Target, archaeal TATA-box-binding protein: MVEDDDIEIQNVVASATFNQRLPLDRIAIYLENTEYEPEQFPGLVYRLENPKAAALLFGSGKVVCTGTKSPEQAKEATHKIIDELREADVEIDTKPDVTVQNIVASSQLEGTLNQKQ

Starting antibody Fv: VH: DVQLQESGPSLVKPSQTLSLTCSVTGDSVKSQRWSWIRKFPGNRLEYMGFVNSKGVTKYNPSLKSRISITRDTSKNQYYLDLNSVTTEDTATYYCANKYQTYWGQGTLVTVSA VL: DIVLTQSPATLSVTPGNSVSLSCRASQSRKSQLHWYQQKSHESPRLLIKYVDQLESGIPSRFSGSGSGTDFTLSINSVETEDFGMYFCQQQDNLLRTFGGGTKLEIK

Here is the predicted structure of the unmutated complex.
């Protein structure tokens, strides 16, 4: 039986939608590790360290979380983002469903010698 | 591990400014929100305000004209200044991090003539 | 302005028994309610965040519950190290408000 032990997940993309608008200006002022330049990009970028991830927050209530190494980490990161929003006094009425949208994976091949010169 | 330590005078006269220092080790004062909280005789706790990683402050409205919270990133410290104190400002003063998961040991400040 | 009213003011319990401590808010709160313990000569210690989330390192005999204006801290099988003061705290407009506290003491 061939196992997939050498498949490595490189990136997991997950999303959640809150049933409310997000006050991105307020979030940018009061939440650490944020970048918000709406003239350049309409979303707010929030960077998380544990698990390492980047989240895009939109005024519509959409949140996209990227950069984690497993679906479990993606859900964990999304829940930490919810907690950070609550700390910035954004009242979250319901837990949104976190949906894994994409998984990027790689596998290491043995004996690959050509073509990279 | 984050550690916080309050320092400053234990006795302040009425009408003076109470000035306290919080020294932070194990984390950078630039990395998060840092708060001051005080406990009055009789076990009442009062959140005084914060300074965050971007230098933004927010203060308890009951103190807004008297309070200032500042920081010195080169010394990894942040500060409380409370102007025009009265005996009602006698309390144990704590510094704490963003989620109040780390607290200093507290310092008792008595305001007395 | 949100006022938190804790009851009872003092609760006497024999170790091994279970207790519940009440926190009532003057306005409805959804998730911005936390619980702290403060023992004599110590700083406050976070026990429960956001109503029911147990803080890392806190024994599982502690739990939180509630909604609307009524919130409860439960201690299942009280141990001798649990005696001390308990405070609820809420967050509104980035500032915090504490309840008046409940003293848990040995019966």
């Amino acid at each position: 039986m061939v196992e997939d032990d050498d498949i490595e997940i490189q990136n997991v993309v997950a999303s959640a939608t809150f049933n409310q608008r997000l006050p991105l200006d307020r979030i940018a002022i009061y939440l650490e590790n944020t970048e918000y330049e709406p003239e350049q990009f309409p979303g707010l970028v929030y960077r998380l360290e544990n698990p390492k991830a980047a989240a895009l927050l939109f005024g519509s209530g959409k949140v996209v979380c990227t950069g984690t190494k497993s679906p479990e980490q993606a859900k964990e990161a999304t829940h930490k983002i919810i907690d950070e929003l609550r700390e910035a006094d954004v009242e979250i009425d319901t837990k949104p469903d976190v949906t894994v949208q994409n998984i990027v994976a790689s596998s290491q091949l043995e004996g690959t010698l050509n073509q990279k010169q | 591990d984050v550690q916080l330590q309050e320092s400053g005078p234990s006795l302040v006269k009425p009408s003076q400014t109470l000035s306290l220092t919080c020294s932070v080790t194990g984390d950078s004062v630039k990395s998060q929100r840092w708060s001051w909280i005080r406990k009055f005789p009789g076990n009442r706790l009062e959140y005084m305000g914060f300074v965050n990683s971007k230098g933004v402050t927010k203060y308890n409205p009951s103190l807004k004209s008297r309070i200032s919270i500042t920081r010195d990133t080169s010394k990894n410290q942040y500060y409380l200044d409370l102007n025009s104190v009265t005996t009602e400002d006698t309390a144990t003063y704590y510094c704490a991090n963003k989620y109040q998961t780390y607290w200093g040991q507290g310092t008792l400040v008595t305001v007395s003539a | 302005d949100i006022v938190l009213t804790q009851s009872p003011a003092t609760l006497s319990v024999t170790p091994g028994n279970s207790v519940s401590l009440s926190c009532r808010a003057s306005q409805s709160r959804k998730s911005q309610l936390h619980w702290y313990q403060q023992k004599s000569h110590e700083s406050p210690r976070l026990l429960i965040k956001y109503v029911d989330q147990l803080e890392s390192g806190i024994p599982s005999r502690f739990s939180g519950s509630g909604s609307g204006t009524d919130f409860t801290l439960s201690i299942n099988s009280v141990e001798t190290e649990d005696f001390g003061m308990y405070f609820c705290q809420q967050q509104d407009n980035l500032l915090r408000t504490f309840g008046g506290g409940t003293k848990l003491e040995i019966k």

The site was a largely acidic patch of helix and loop. VH sat over target residues A28 to T34 and reached E84 and E87, while VL covered D83 to D93. Below, antibody residues carry VH or VL, unlabelled residues are the target's, and numbering runs sequentially along each chain. Every structure and binding outcome here was computed, not measured.

## Mutant 1

The changes were T to D at VH position 101, which had no stable contact, and Q to N at VL position 91, which hydrogen-bonded to E87's backbone. Affinity was estimated to be lower than that of the running best, the starting design. VH D101 also stayed clear, and VL N91 lost the bond, probably through shorter reach, although VL S31 gained bonds to E91.

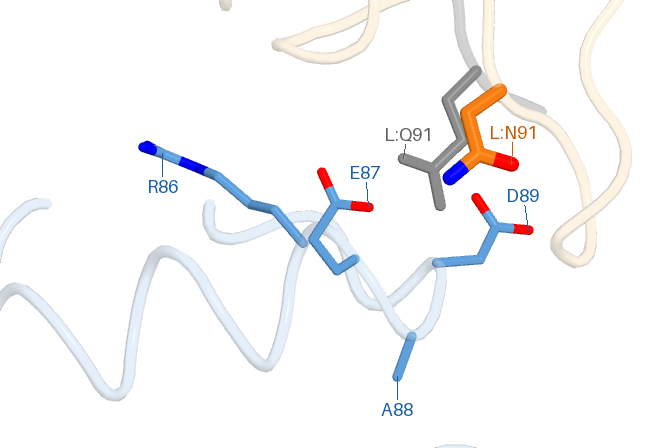
Q to N at VL position 91 near R86, E87 and D89, with old side chains gray, new ones orange and target residues blue. Only one of the repeated predictions is pictured each time, with dashes for its possible hydrogen bonds; the text follows the consensus of the predictions, so the two can differ.

## Mutant 2

This mutant combined F to Y at VH position 50, which lay against Y30, with Q to Y at VL position 32, which rested on R86 and bonded to its backbone. Predicted affinity declined sharply. No reliable pose emerged, so crowding by either larger side chain was only a possibility.

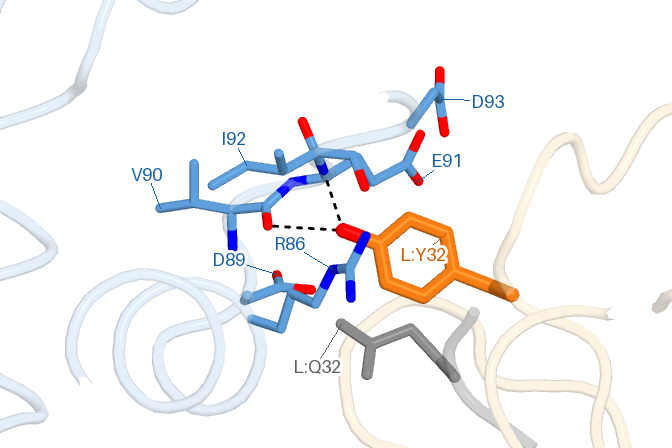
Q to Y at VL position 32, with R86 and D89 to D93.

## Mutant 3

S went to M at VL position 31, a hydrogen-bond partner of R86, and Q to Y at VL position 53, which grazed D83 and R86. The pair rendered the binder less potent in the prediction. The pose was uncertain, but losing the serine hydroxyl may have contributed.

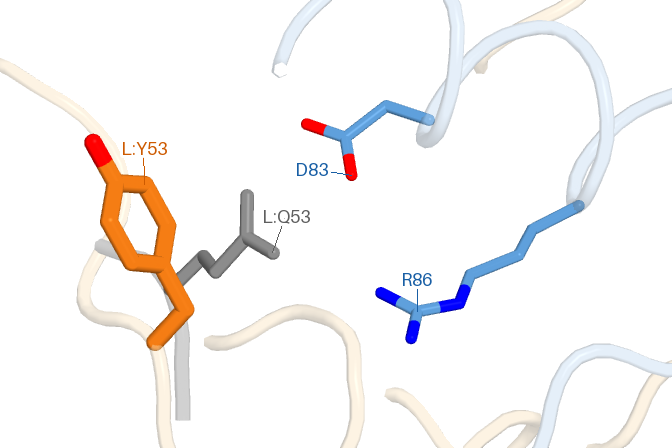
Q to Y at VL position 53, with D83 and R86.

## Mutant 4

K became Q at VH position 54, which bonded to T34 and A28's backbone. Y became H at VL position 50, which lay against D83 and R86 and bonded to D83's backbone. Estimated affinity fell below that of the running best. The binder could not be placed reliably, though both shorter replacements may have lacked reach.

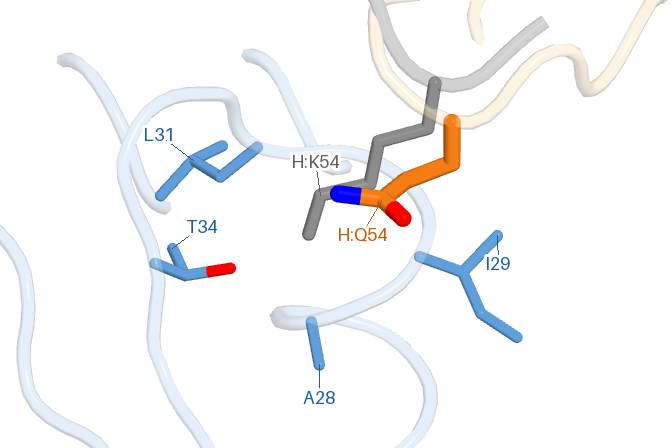
K to Q at VH position 54, with A28, I29, L31 and T34.

## Mutant 5

K changed to H at VH position 98, which formed salt bridges with E32 and E84. Q changed to E at VL position 91, bonded to E87's backbone, and N to W at VL position 93, whose backbone bonded to D89. Computed affinity dropped steeply, with no trustworthy pose. Removing a positive charge and adding a negative one probably suited this acidic surface poorly.

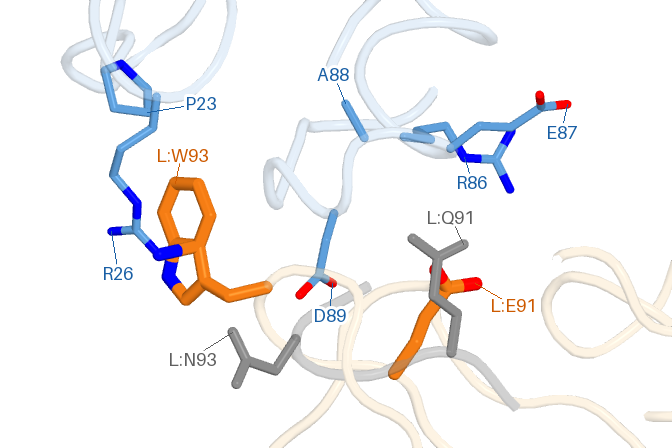
N to W at VL position 93 and Q to E at VL position 91, with R26 and R86 to D89.

## Mutant 6

The changes were K to Q at VH position 98 (bridging E32 and E84), S to T at VL position 31 (bonded to R86) and R to V at VL position 96 (bridging E87). They were predicted to make the binder less potent. The pose was unresolved, but removing two charges that paired with glutamates was a likely cost.

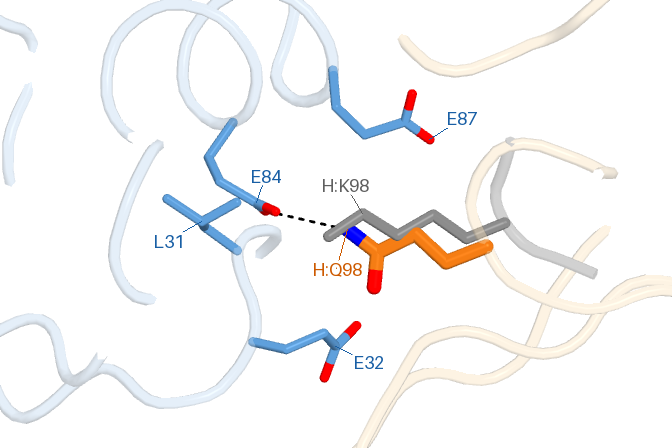
K to Q at VH position 98, with L31, E32, E84 and E87.

## Mutant 7

Q went to M at VL position 91, bonded to E87's backbone, and D to H at VL position 92, whose negative charge sat near D89. Affinity was estimated to exceed that of the running best, and both changes were carried forward. VL M91 nestled against E87 and D89, while VL H92 only brushed D89. Added packing, relief of repulsion or both could explain the gain.

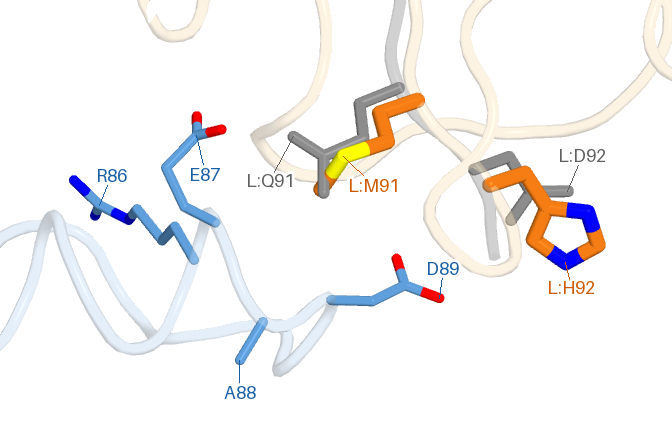
Q to M at VL position 91 and D to H at VL position 92, with R86 to D89.

## Mutant 8

K became A at VH position 30, which had no lasting contact, and N became E at VL position 93, whose backbone bonded to D89. Predicted affinity improved, making this the running best. VH A30 stayed off the target and VL E93 kept the backbone bond, so the contacts left the gain unexplained.

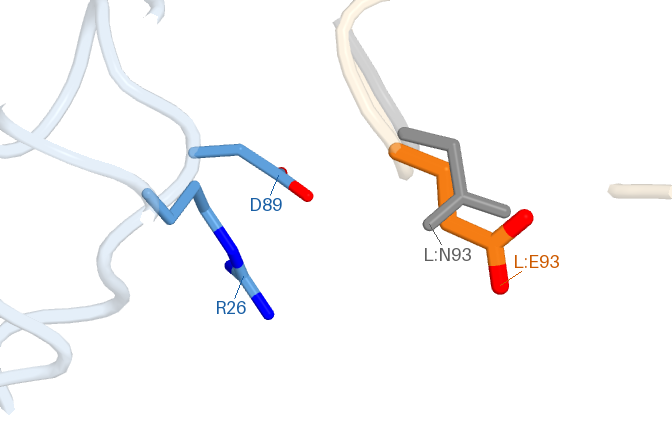
N to E at VL position 93, with R26 and D89.

## Mutant 9

This mutant carried Q to D at VH position 32 (grazing E32), R to T at VL position 29 (bridging E91) and Q to G at VL position 53 (grazing D83 and R86). These rendered the modelled binder far less potent. None of the new residues held a contact, the pose moved, and VH R33 and VH K54 lost hydrogen bonds. The lost salt bridge and more negative charge were plausible causes.

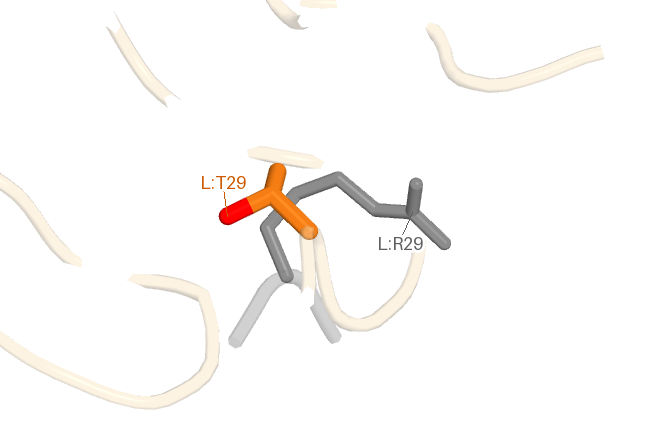
R to T at VL position 29, with the old binder overlaid on the new pose and no target residue near enough to draw.

## Mutant 10

All three changes were in VL: Q to N at position 32 (against R86 and bonded to its backbone), Q to R at position 53 (grazing D83 and R86) and E back to N at position 93 (backbone bond to D89). Estimated affinity was higher, and this became the running best. Both backbone bonds survived, and VL R53 formed a salt bridge with D83, which perhaps outweighed its nearness to the positive R86. VH Y99, VL K30 and VL L94 also gained contacts, so no single change could be credited.

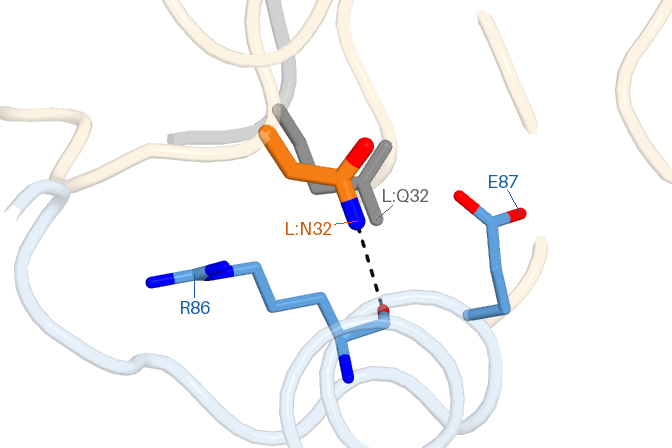
Q to N at VL position 32, with R86 and E87.

## Mutant 11

R went to K at VH position 33, which bonded to the backbones of Y30 and E87 and, through its own backbone, to E32. S went to G at VL position 31, which by now touched R86, I92 and T94. Predicted affinity declined. VH K33 kept only the E32 bond, and VL G31 lost its contacts. Lysine apparently could not replace arginine's branched hydrogen-bond donors, and glycine offered no hydroxyl.

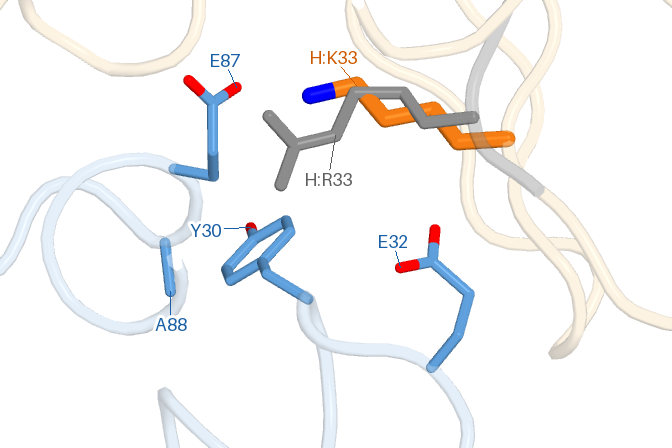
R to K at VH position 33, with Y30, E32, E87 and A88.

## Mutant 12

V changed to Y at VL position 51, which rested on T94, and H to R at VL position 92, which brushed D89. The pair was expected to leave the binder less potent. VL Y51 lost T94, VL R92 formed no salt bridge, and VL S31 lost its bonds to R86 and I92. The bulky ring may have unsettled the neighboring loop.

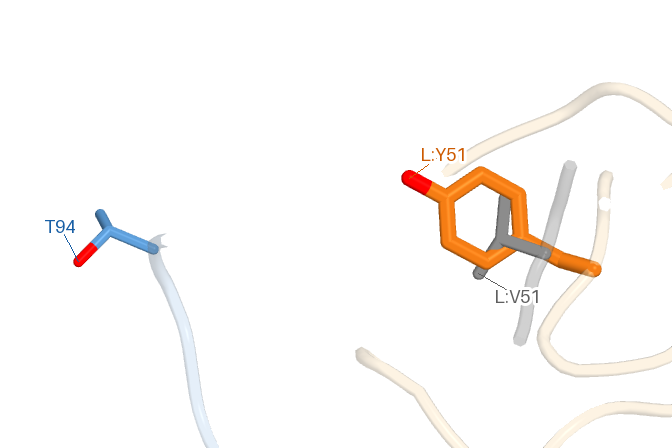
V to Y at VL position 51, with T94.

## Mutant 13

The changes were Q to G at VH position 32 and K to L at VH position 58, which lightly touched E32 and Y30 respectively. Affinity was estimated to be below that of the running best. VH G32 still grazed E32, and VH L58 lost contact. VH R33 gained salt bridges, but VH F50 left Y30 and nearby hydrogen bonds rearranged, suggesting that these peripheral residues helped position the loops.

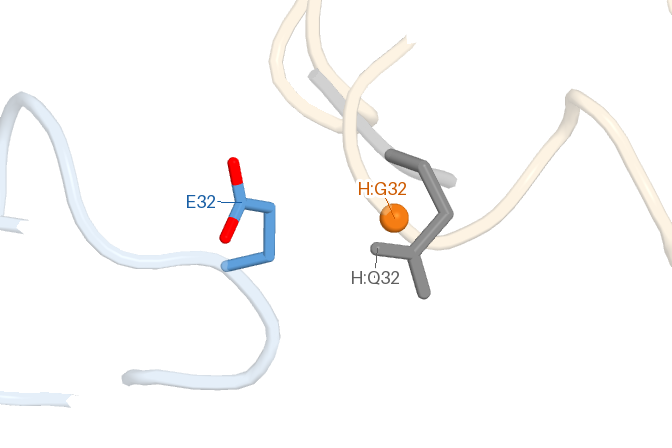
Q to G at VH position 32, with E32.

## Mutant 14

N became W at VH position 52, bonded to I29's backbone, and S became N at VH position 53, which skimmed E32. Computed affinity went down. VH W52 lay against I29, Y30 and E32 and bonded to E32, while VH N53 made no stable contact. The ring probably displaced its neighbors, since VH R33, VH F50 and VH K54 each lost an interaction.

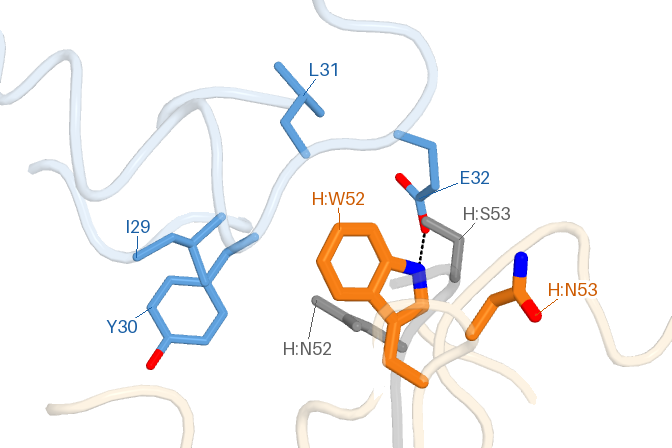
N to W at VH position 52 and S to N at VH position 53, with I29 to E32.

## Mutant 15

Y went to F at VH position 99, which bonded to E84 and lay against E84 and E87. L went to G at VL position 94, which sat among Y30, A88 and D89. These were predicted to render the binder much less potent. VH F99 retained only E87, and VL G94 merely grazed Y30. The missing hydroxyl and the vacated hydrophobic space could both have mattered.

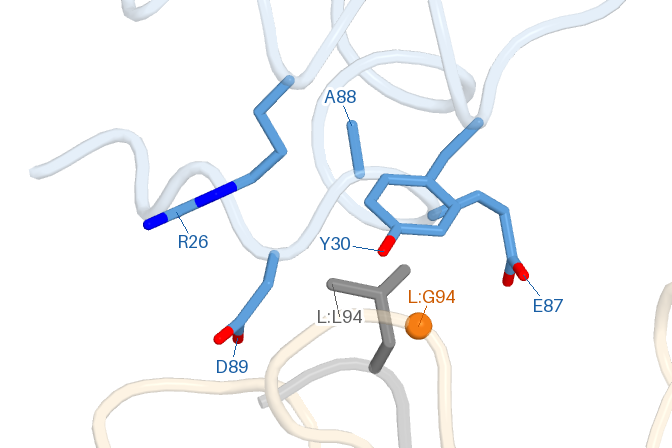
L to G at VL position 94, with R26, Y30 and E87 to D89.

## Mutant 16

R changed to W at VH position 33, bonded to Y30, E32 and E87, and N to S at VL position 93, whose backbone bonded to D89. Estimated affinity was far below that of the running best. VH W33 engaged Y30 and E32 but not E87. VL S93 kept its bond, though VL L94 lost its own to D89. As with lysine, losing arginine's link across the site was a likely factor.

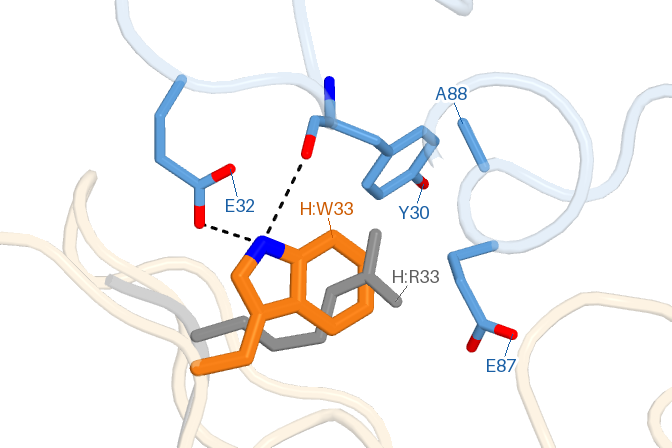
R to W at VH position 33, with Y30, E32, E87 and A88.

## Mutant 17

In VL, R went to E at position 53 (bridging D83), M to N at position 91 (against E87 and D89) and H to R at position 92 (brushing D89). Predicted affinity declined heavily. VL E53 only grazed K95, VL N91 bonded to E87, and VL R92 skimmed R86 and D89. The new bond probably could not offset the lost salt bridge and packing.

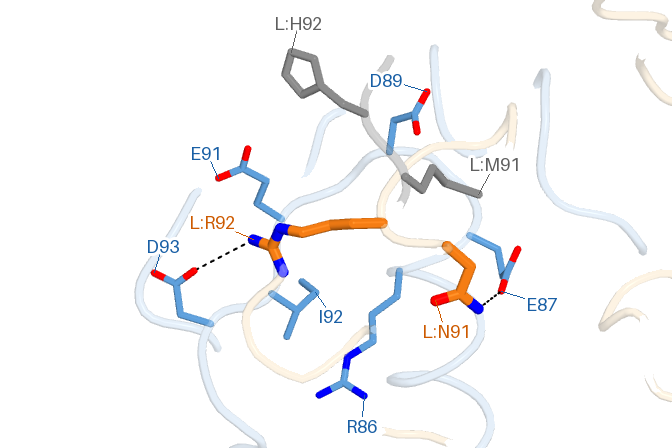
M to N at VL position 91 and H to R at VL position 92, with R86, E87, D89 and E91 to D93.

## What the predictions favored

Mutant 10 was the best overall, with a confidently modelled interface and far higher predicted affinity than the start. It retained VH A30 and VL N32, R53, M91 and H92.

Final sequence: VH: DVQLQESGPSLVKPSQTLSLTCSVTGDSVASQRWSWIRKFPGNRLEYMGFVNSKGVTKYNPSLKSRISITRDTSKNQYYLDLNSVTTEDTATYYCANKYQTYWGQGTLVTVSA VL: DIVLTQSPATLSVTPGNSVSLSCRASQSRKSNLHWYQQKSHESPRLLIKYVDRLESGIPSRFSGSGSGTDFTLSINSVETEDFGMYFCQQMHNLLRTFGGGTKLEIK

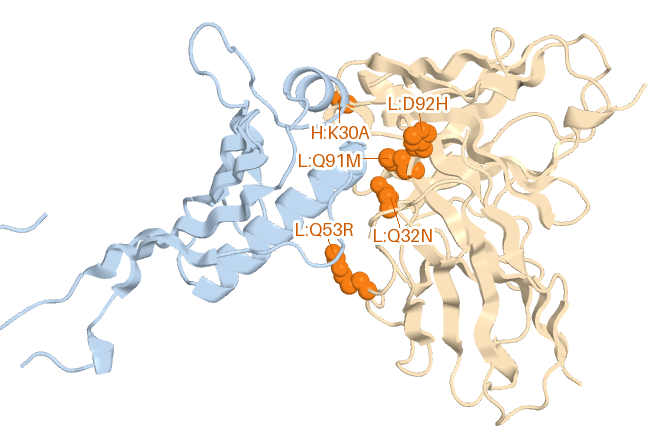
The final complex, with the target pale blue, the binder pale orange and side chains differing from the start as orange spheres.

Because changes always came in groups, preferences at single positions remained inferences. The predictions favored positive side chains that reached specific carboxylates: VH K98 for E32 and E84, VL R96 for E87, VL R29 for E91 and VL R53 for D83. Charge alone seemed insufficient, given the results with VH K33 and VL R92.

They also favored well-fitted hydrogen-bonding groups: VH R33 linking Y30 and E87, VH N52 and VH K54 along the A28 to L31 backbone, the VH Y99 hydroxyl at E84, and the small VL S31 and VL N32 at R86. Hydrophobic packing came from VH F50, VH V56 and VL L94 around Y30, VL Y50 against D83 and R86, and VL M91 against E87 and D89.

The changes to avoid, by these predictions, were removing salt-bridging residues, putting acids at VL positions 53 and 91, trimming contact residues to glycine, and introducing large aromatics in place of the residues that hydrogen-bonded to the target's backbone.